User: The target is an archaeal peptidylprolyl isomerase: MDILGAIRSIMSGLENGKRMFGVGLLTVLMMSAAGCTELMEGINTPIGDFDLYEGETSTVTLEIYHGESFATATANYSITIELNHVDAPMHADNFRVHALDGNYDNVTFHRIIDDFMIQGGDFTNGDGTGGHAAKWYGICDGDVMNQSDCPSEVYYNVPDEADNGLKHYACTISMAKTSMPNTGGSQFFLMPGDINQHTWLDGVHTVFGTITSGCEHVTTLSEVAVDDYDRPILPVVIHTATASD

The starting nanobody, numbered sequentially like the target, is: EVQLVESGGGVVQPGGSLRLSCAASGFTFSQGSLYWYRQAAGIERELIASISSRGKTKYADSVKGRFTISRDNSENTMYLQMNSLRAEDTGLYYCVKPTPDPSTDLPLSVKKHWGQGTLVTVSS

This is the structural model for those sequences.
């Protein structure tokens, strides 16, 4: 019996009463409100205490340069992002911890698409194929499990929080991921100030903050020259990412 | 499936004009930028014009002032008006759409969708 089958069996077979747990879809009939030790809402909701940041907001400032190196760059930009720990607590915590750990320092925006977004944060591979969560959030390579069953931190992901009511408006930050659920790690994207709303991303990618200063720089950076793979011809690099409360 | 079909190419004398069209389907046309590229024989492809979802336009220096990009969202069509054509404008003209997906599982080699191209020949 696979994990999904075991969950269905447990939830549907608990009582004689009307328990609608079929087919691994979330049941309308949640059993108990208090002390639930099983997966509650969402079959992929992790269980555990992840020592999340306890404030409602925190701030990360990105100091970005456009050029071959910090010393020779012709342009520098400061972008301040306010993280929403109320509506996206795991995503906000993850981004803050990556900044605190220096994981975004000297990391590129490797993919830039005008009228869409700038995407970066691949601190392991630098090309869009890498990155992982800053710490354990209950997800290993897209699957809910115990931390001891996960082979290493390179498989750590952030659980999706995309049903949080936040939308992909201009000047927001959201998490990049694969087409599968629960596959966000470290890569993120920033919406330029001159877009309206990327409605097709709502409910799929987790918005977890807003750009409170320097969003015009995201617009400027979204317009840099790129190659056939949307990689900036001159690098766009986070020199430092600094978290503050 | 994204489809981009260029038309309107042909043979024209120097100083003449052509209007290219790109009929698009398989995506929400009104959202996102669209591009015109061209490729002359033996030369790498050149981005010559772009237009954003809000109508913001950009041009390569080689065509600025002579070419005008536009879009009609009600017809799902992008246009390139080419005036004052020169022999150096001869080439294959492509309509191009970037992939509007911040995925980490797409190969970098498929980040853009290309039409088949329409040939423009400027000769005396």
């Amino acid at each position: 019996m696979d994990i999904l089958g075991a969950i269905r069996s447990i939830m549907s077979g608990l009582e004689n009463g009307k328990r609608m747990f079929g087919v691994g879809l979330l049941t309308v009939l949640m059993m108990s409100a208090a002390g639930c030790t099983e997966l509650m809402e969402g079959i992929n909701t992790p269980i555990g205490d992840f020592d999340l940041y306890e404030g409602e907001t925190s701030t990360v400032t990105l100091e970005i340069y456009h050029g071959e190196s910090f010393a020779t760059a012709t342009a520098n930009y400061s972008i301040t992002i306010e993280l929403n720990h109320v509506d996206a607590p795991m995503h906000a915590d993850n981004f803050r911890v990556h900044a605190l750990d220096g994981n975004y320092d000297n990391v590129t925006f490797h993919r830039i698409i005008d009228d869409f977004m700038i995407q970066g944060g691949d601190f392991t591979n630098g090309d869009g194929t890498g990155g992982h969560a800053a710490k354990w959030y209950g997800i290993c390579d897209g699957d809910v499990m115990n931390q001891s069953d996960c082979p290493s931190e390179v498989y750590y992901n952030v659980p999706d929080e995309a049903d949080n009511g936040l939308k992909h408006y201009a000047c927001t930050i959201s998490m990049a991921k694969t087409s599968m659920p629960n596959t966000g790690g470290s890569q993120f994207f920033l919406m330029p100030g001159d877009i309206n709303q990327h409605t097709w991303l709502d409910g799929v990618h987790t918005v977890f903050g807003t750009i409170t200063s320097g969003c015009e720089h995201v617009t400027t950076l979204s317009e840099v020259a790129v190659d056939d793979y949307d990689r900036p011809i001159l690098p766009v690099v986070i020199h430092t990412a600094t978290a503050s409360d | 499936e994204v489809q981009l079909v260029e038309s309107g190419g042909g043979v024209v004398q120097p100083g003449g004009s052509l209007r290219l069209s790109c009929a698009a389907s398989g995506f929400t046309f009104s959202q996102g930028s669209l591009y015109w590229y061209r490729q002359a024989a033996g030369i790498e492809r050149e981005l010559i014009a772009s237009i954003s979802s809000r109508g913001k336009t950009k041009y390569a220096d080689s065509v600025k002032g002579r070419f005008t990009i536009s879009r009609d969202n009600s017809e799902n069509t992008m246009y390139l008006q080419m005036n004052s054509l020169r022999a150096e404008d001869t080439g294959l003209y492509y309509c191009v759409k970037p992939t509007p997906d911040p995925s980490t599982d797409l190969p970098l080699s498929v980040k853009k969708h290309w039409g088949q191209g329409t040939l423009v020949t400027v000769s005396s």

Advisor: Every structure and effect on binding described here comes from computation rather than experiment.

User: What does the binder substitution S33->V do?

Advisor: S33, in CDR1, hydrogen-bonds to the backbone of target D114. Predicted binding is essentially unchanged, so the baseline stays. Valine only grazes target I113, D114 and D115, suggesting that serine's bond is dispensable.

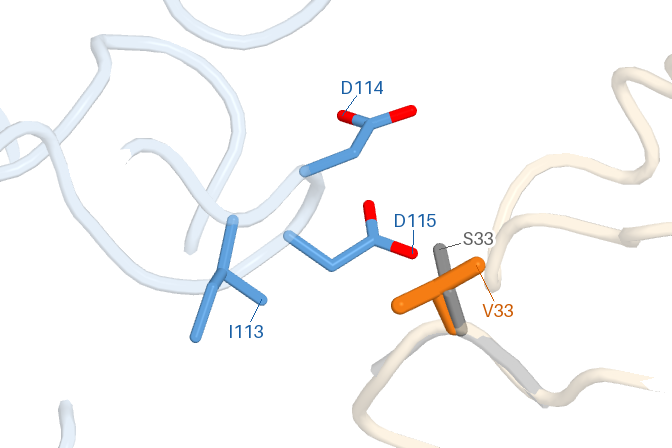
S33->V (old side chain gray, overlaid on the new pose; new side chain orange) with target I113, D114 and D115 (blue). The close-ups each come from a single predicted structure, whose polar contacts are dashed; the text goes by what most predictions agree on, which may be fewer bonds.

User: And S103->G, in CDR3?

Advisor: S103 brushes target R111, Q119, K177 and T178. Predicted affinity holds about level, and serine stays. Glycine's backbone hydrogen-bonds to target Q119, apparently for little net benefit.

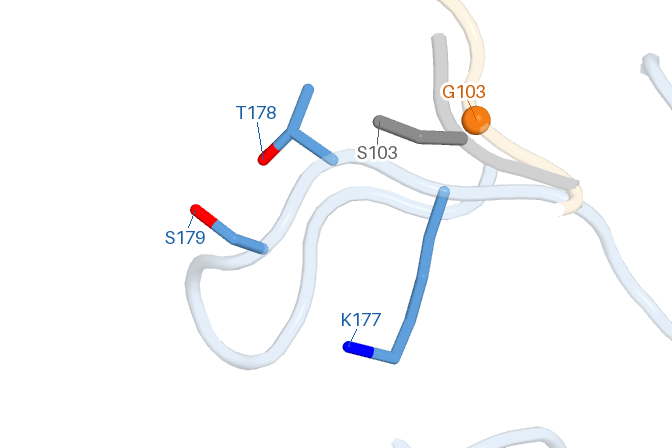
S103->G with target K177, T178 and S179.

User: What about K112->L, also in CDR3?

Advisor: K112 hydrogen-bonds to the target backbone at D227 and D228, rests against D228 and forms a salt bridge with D230. Predicted binding is reduced, and the candidate is dropped. It has no reliable pose, but leucine probably suits this acidic loop poorly, lacking both charge and side-chain hydrogen-bond donors.

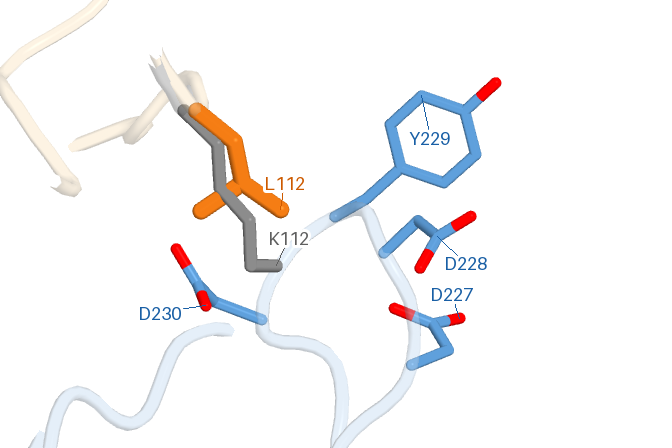
K112->L overlaid on the baseline pose, with target D227 to D230.

User: How does S53->K fare in CDR2?

Advisor: S53 hydrogen-bonds to target D115 through its backbone and hydroxyl. By the model, this candidate is less likely to bind, so serine remains. The new contacts are uncertain; lysine may be too long to replace that close bond, despite its complementary charge.

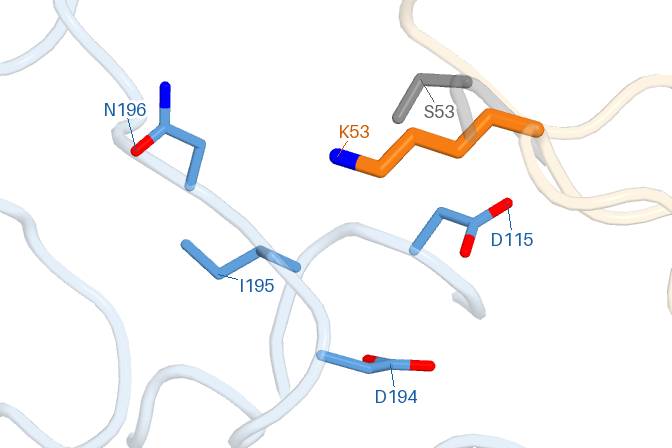
S53->K with target D115, D194, I195 and N196.

User: What happens with K112->R?

Advisor: The lysine engages target D227, D228 and D230. Predicted affinity rises sharply, and this candidate becomes the baseline. Arginine keeps the D228 contacts and D230 salt bridge. Elsewhere, binder P98 meets target D230, while binder T99 and P102 gain hydrogen bonds to target R111 and Q119, respectively. Arginine's broader charged group may help seat the whole of CDR3.

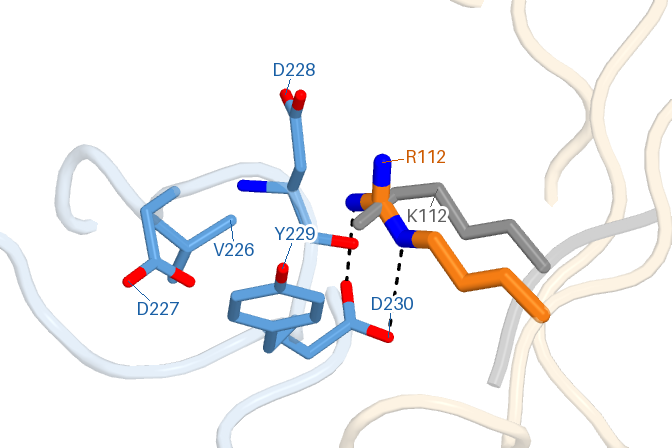
K112->R with target V226 to D230.

User: And Y35->N together with D105->K?

Advisor: Y35, in CDR1, skims target I113, D114 and D230. D105, in CDR3, lies against target T178 and hydrogen-bonds to S179. Predicted binding is greatly reduced, and neither substitution is kept. No dependable pose emerges. Losing aspartate's bonds or tyrosine's bulk could matter, but their effects cannot be separated.

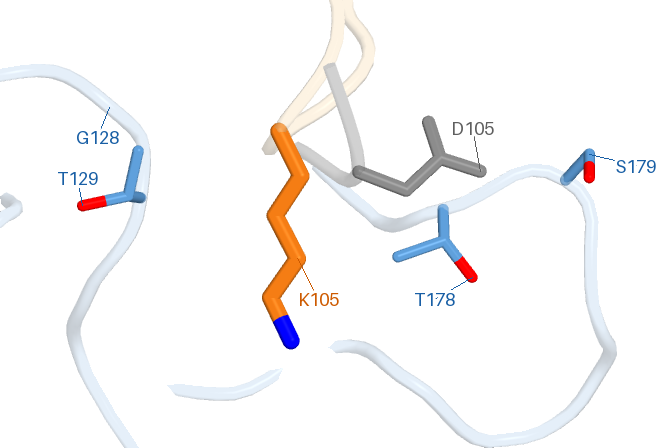
D105->K with target G128, T129, T178 and S179.

User: What about P102->W with R112->K?

Advisor: P102, in CDR3, nestles against target F189 and H205, its backbone bonding to Q119; R112 holds target D228 and D230. Predicted affinity falls steeply, so the baseline stands. The pose is unresolved. Tryptophan may crowd proline's pocket, but returning to lysine could explain a large loss by itself.

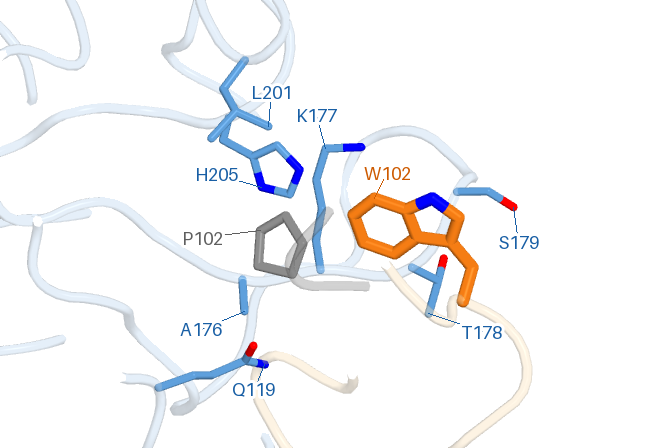
P102->W overlaid on the baseline pose, with target Q119, L201 and H205.

User: How do R54->T and S109->I do together?

Advisor: R54, in CDR2, hydrogen-bonds to the backbone of target D194, and S109, in CDR3, touches target Y229. The candidate is far less likely to bind, by the model, and is set aside. Its placement is uncertain. Removing a positive charge near acidic residues may hurt, though neither substitution is isolated.

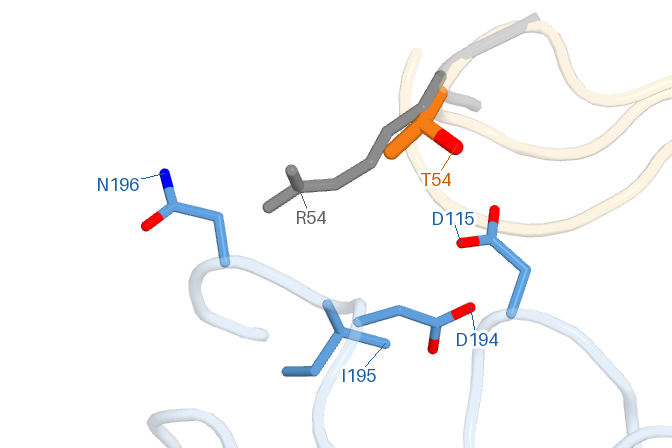
R54->T overlaid on the baseline pose, with target D115 and D194 to N196.

User: What does D105->S do?

Advisor: D105 contacts target T178 and hydrogen-bonds to both the backbone and side chain of S179. Predicted affinity falls, so aspartate stays. Serine makes no lasting target contact, perhaps because it cannot reach as far, and binder T99 loses its side-chain bond to target R111.

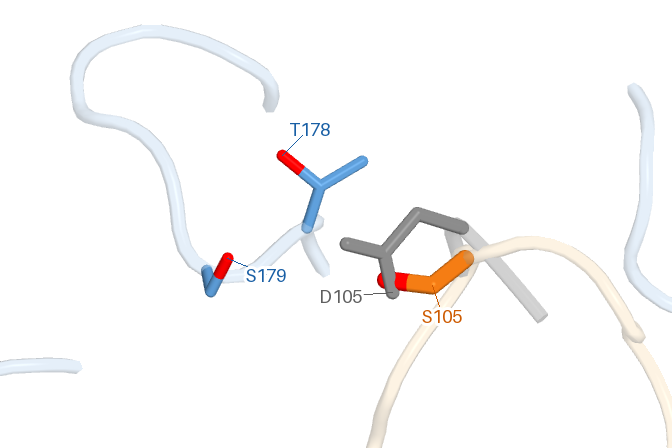
D105->S with target T178 and S179.

User: And D105->Y?

Advisor: This replaces the same aspartate beside target T178 and S179. Predicted binding is reduced, leaving the baseline in place. Tyrosine still leans on T178 but lacks the S179 bonds, suggesting that packing cannot replace them.

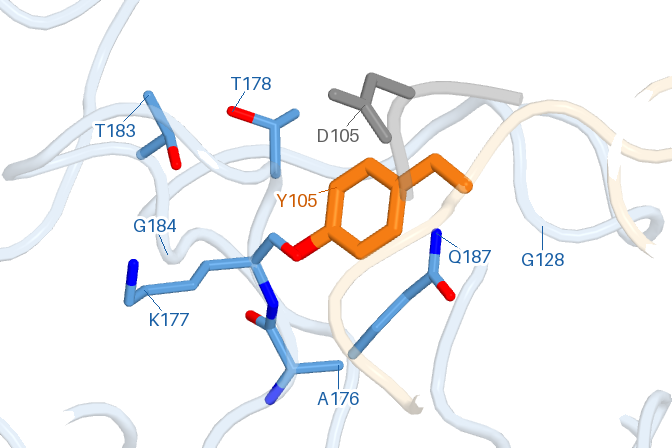
D105->Y with target K177, T178 and Q187.

User: What comes of S52->T with T99->N?

Advisor: S52, in CDR2, sits against target D115; T99, in CDR3, bonds to target R111 through its backbone and side chain. Predicted binding is improved, and both substitutions enter the baseline. T52 still touches D115, while N99 keeps only the backbone bond. Binder R54 gains salt bridges to target D115 and D194, which may explain the gain, though neither substitution can be credited alone.

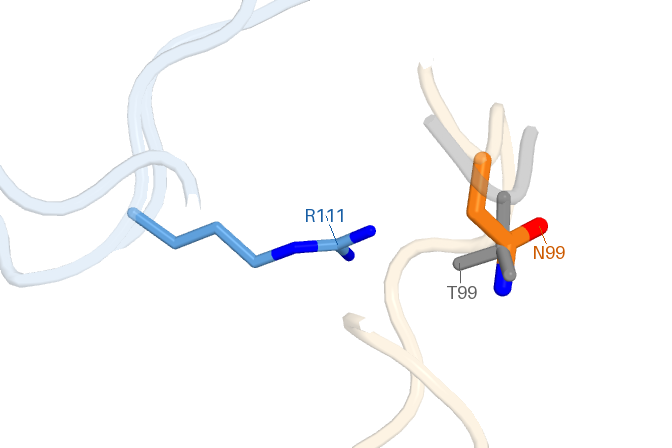
T99->N with target R111.

User: How about D105->W?

Advisor: Here D105 touches target T178 and bonds to the backbone of S179. The model makes this candidate less likely to bind, and it is not kept. Tryptophan merely brushes target G128 and T178, and binder R54 loses its new salt bridges. As with serine and tyrosine, the likely cost is losing a well-placed hydrogen-bond acceptor.

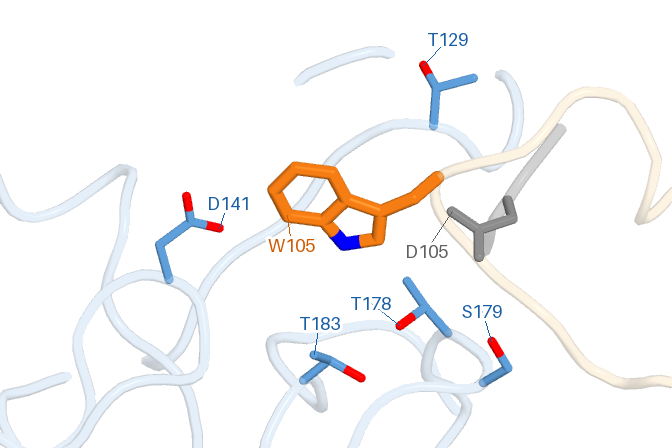
D105->W with target T129, T178 and S179.

User: What does K111->R do in CDR3?

Advisor: Binder K111 has no persistent target contact in this baseline. Predicted affinity rises, and the substitution is carried forward. The new arginine lies against the target's own R111 despite their like charges. Flat guanidinium groups can stack, which may outweigh the repulsion.

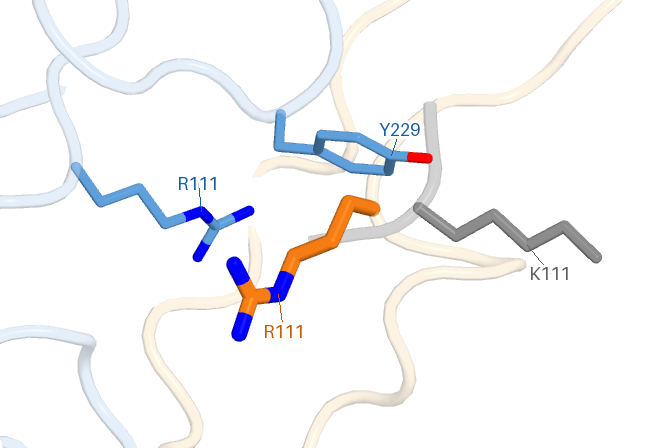
Binder K111->R with target R111 and Y229.

User: And T52->N?

Advisor: T52 now only grazes target D114 and D115. This candidate is more likely to bind, by the model, and becomes the baseline. Asparagine hydrogen-bonds to D114, and binder R54 forms salt bridges with target D114, D115 and D194. The amide's longer reach probably helps settle CDR2 against this acidic patch.

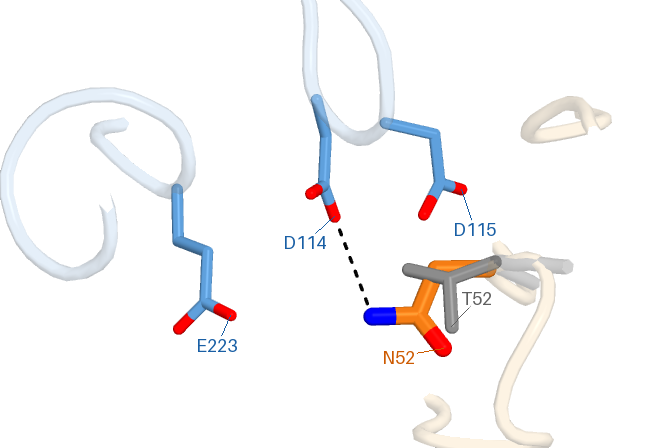
T52->N with target D114, D115 and E223.

User: What happens with R112->N?

Advisor: R112 bonds to the target backbone at D227 and D228, rests on D228 and pairs with D230's charge. Predicted affinity falls sharply, so arginine stays. Asparagine manages only a hydrogen bond to D230, and the binder's framework Y37 loses its bond to target D228. Both length and positive charge appear important here.

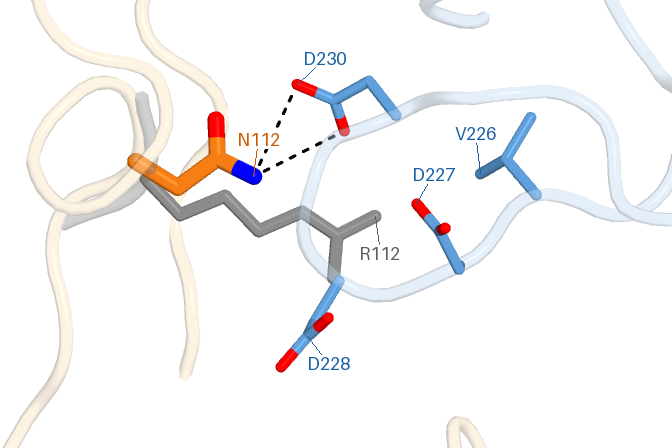
R112->N with target V226, D227, D228 and D230.

User: How does L108->S fare?

Advisor: L108, in CDR3, lies against target Y229. Predicted binding is about unchanged, and the baseline keeps leucine. Serine has no stable target contact, while binder D105 gains packing against target S179. Leucine's contact seems either minor or compensated.

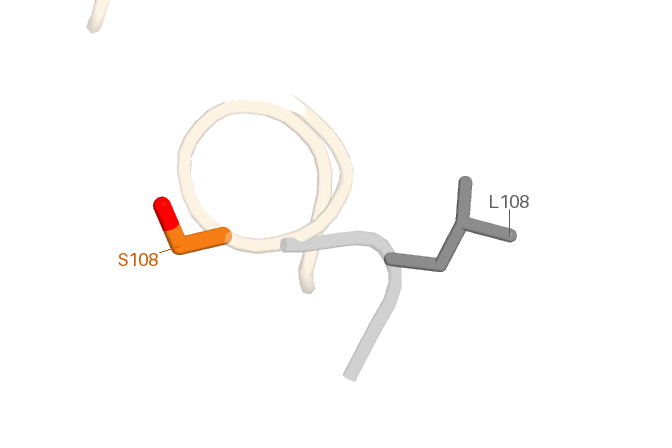
L108->S, with the old binder overlaid on the new pose and no target residue near enough to draw.

User: Which design ranks highest, and what does this target want?

Advisor: The best carries S52->N, T99->N, K111->R and K112->R, and its predicted binding is greatly improved over the start: EVQLVESGGGVVQPGGSLRLSCAASGFTFSQGSLYWYRQAAGIERELIASINSRGKTKYADSVKGRFTISRDNSENTMYLQMNSLRAEDTGLYYCVKPNPDPSTDLPLSVRRHWGQGTLVTVSS

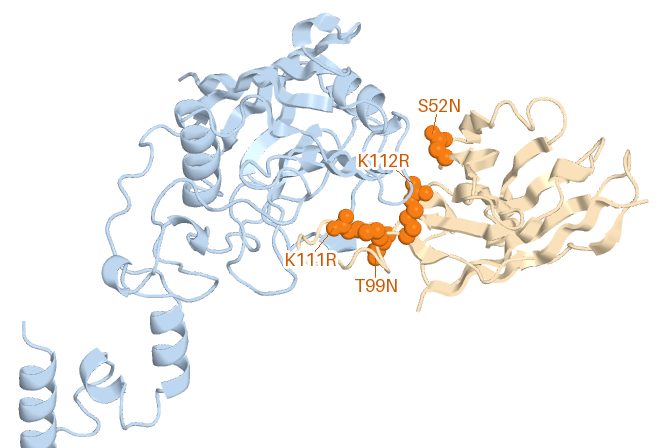
The whole final complex, with the target pale blue, the binder pale orange and side chains differing from the start as orange spheres.

The predictions favor a long, positive side chain at binder 112, facing target D227, D228 and D230: arginine ranks well above lysine, and leucine and asparagine are best avoided. They favor aspartate at binder 105, accepting hydrogen bonds from target S179, over serine or large aromatics, and arginine over lysine at binder 111.

In CDR2, they favor hydrogen-bond donors that fit the space, N52 and a small S53, with R54 facing the target's acidic D114, D115, D194 and E223. Simply adding positive charge, as with lysine at 53, is disfavored.

Binder P98, P100 and P102 supply the modelled hydrophobic contact with target I113, F116, F189 and W200, although no candidate changes one alone. Binder positions 33, 103 and 108 appear tolerant of the substitutions tried.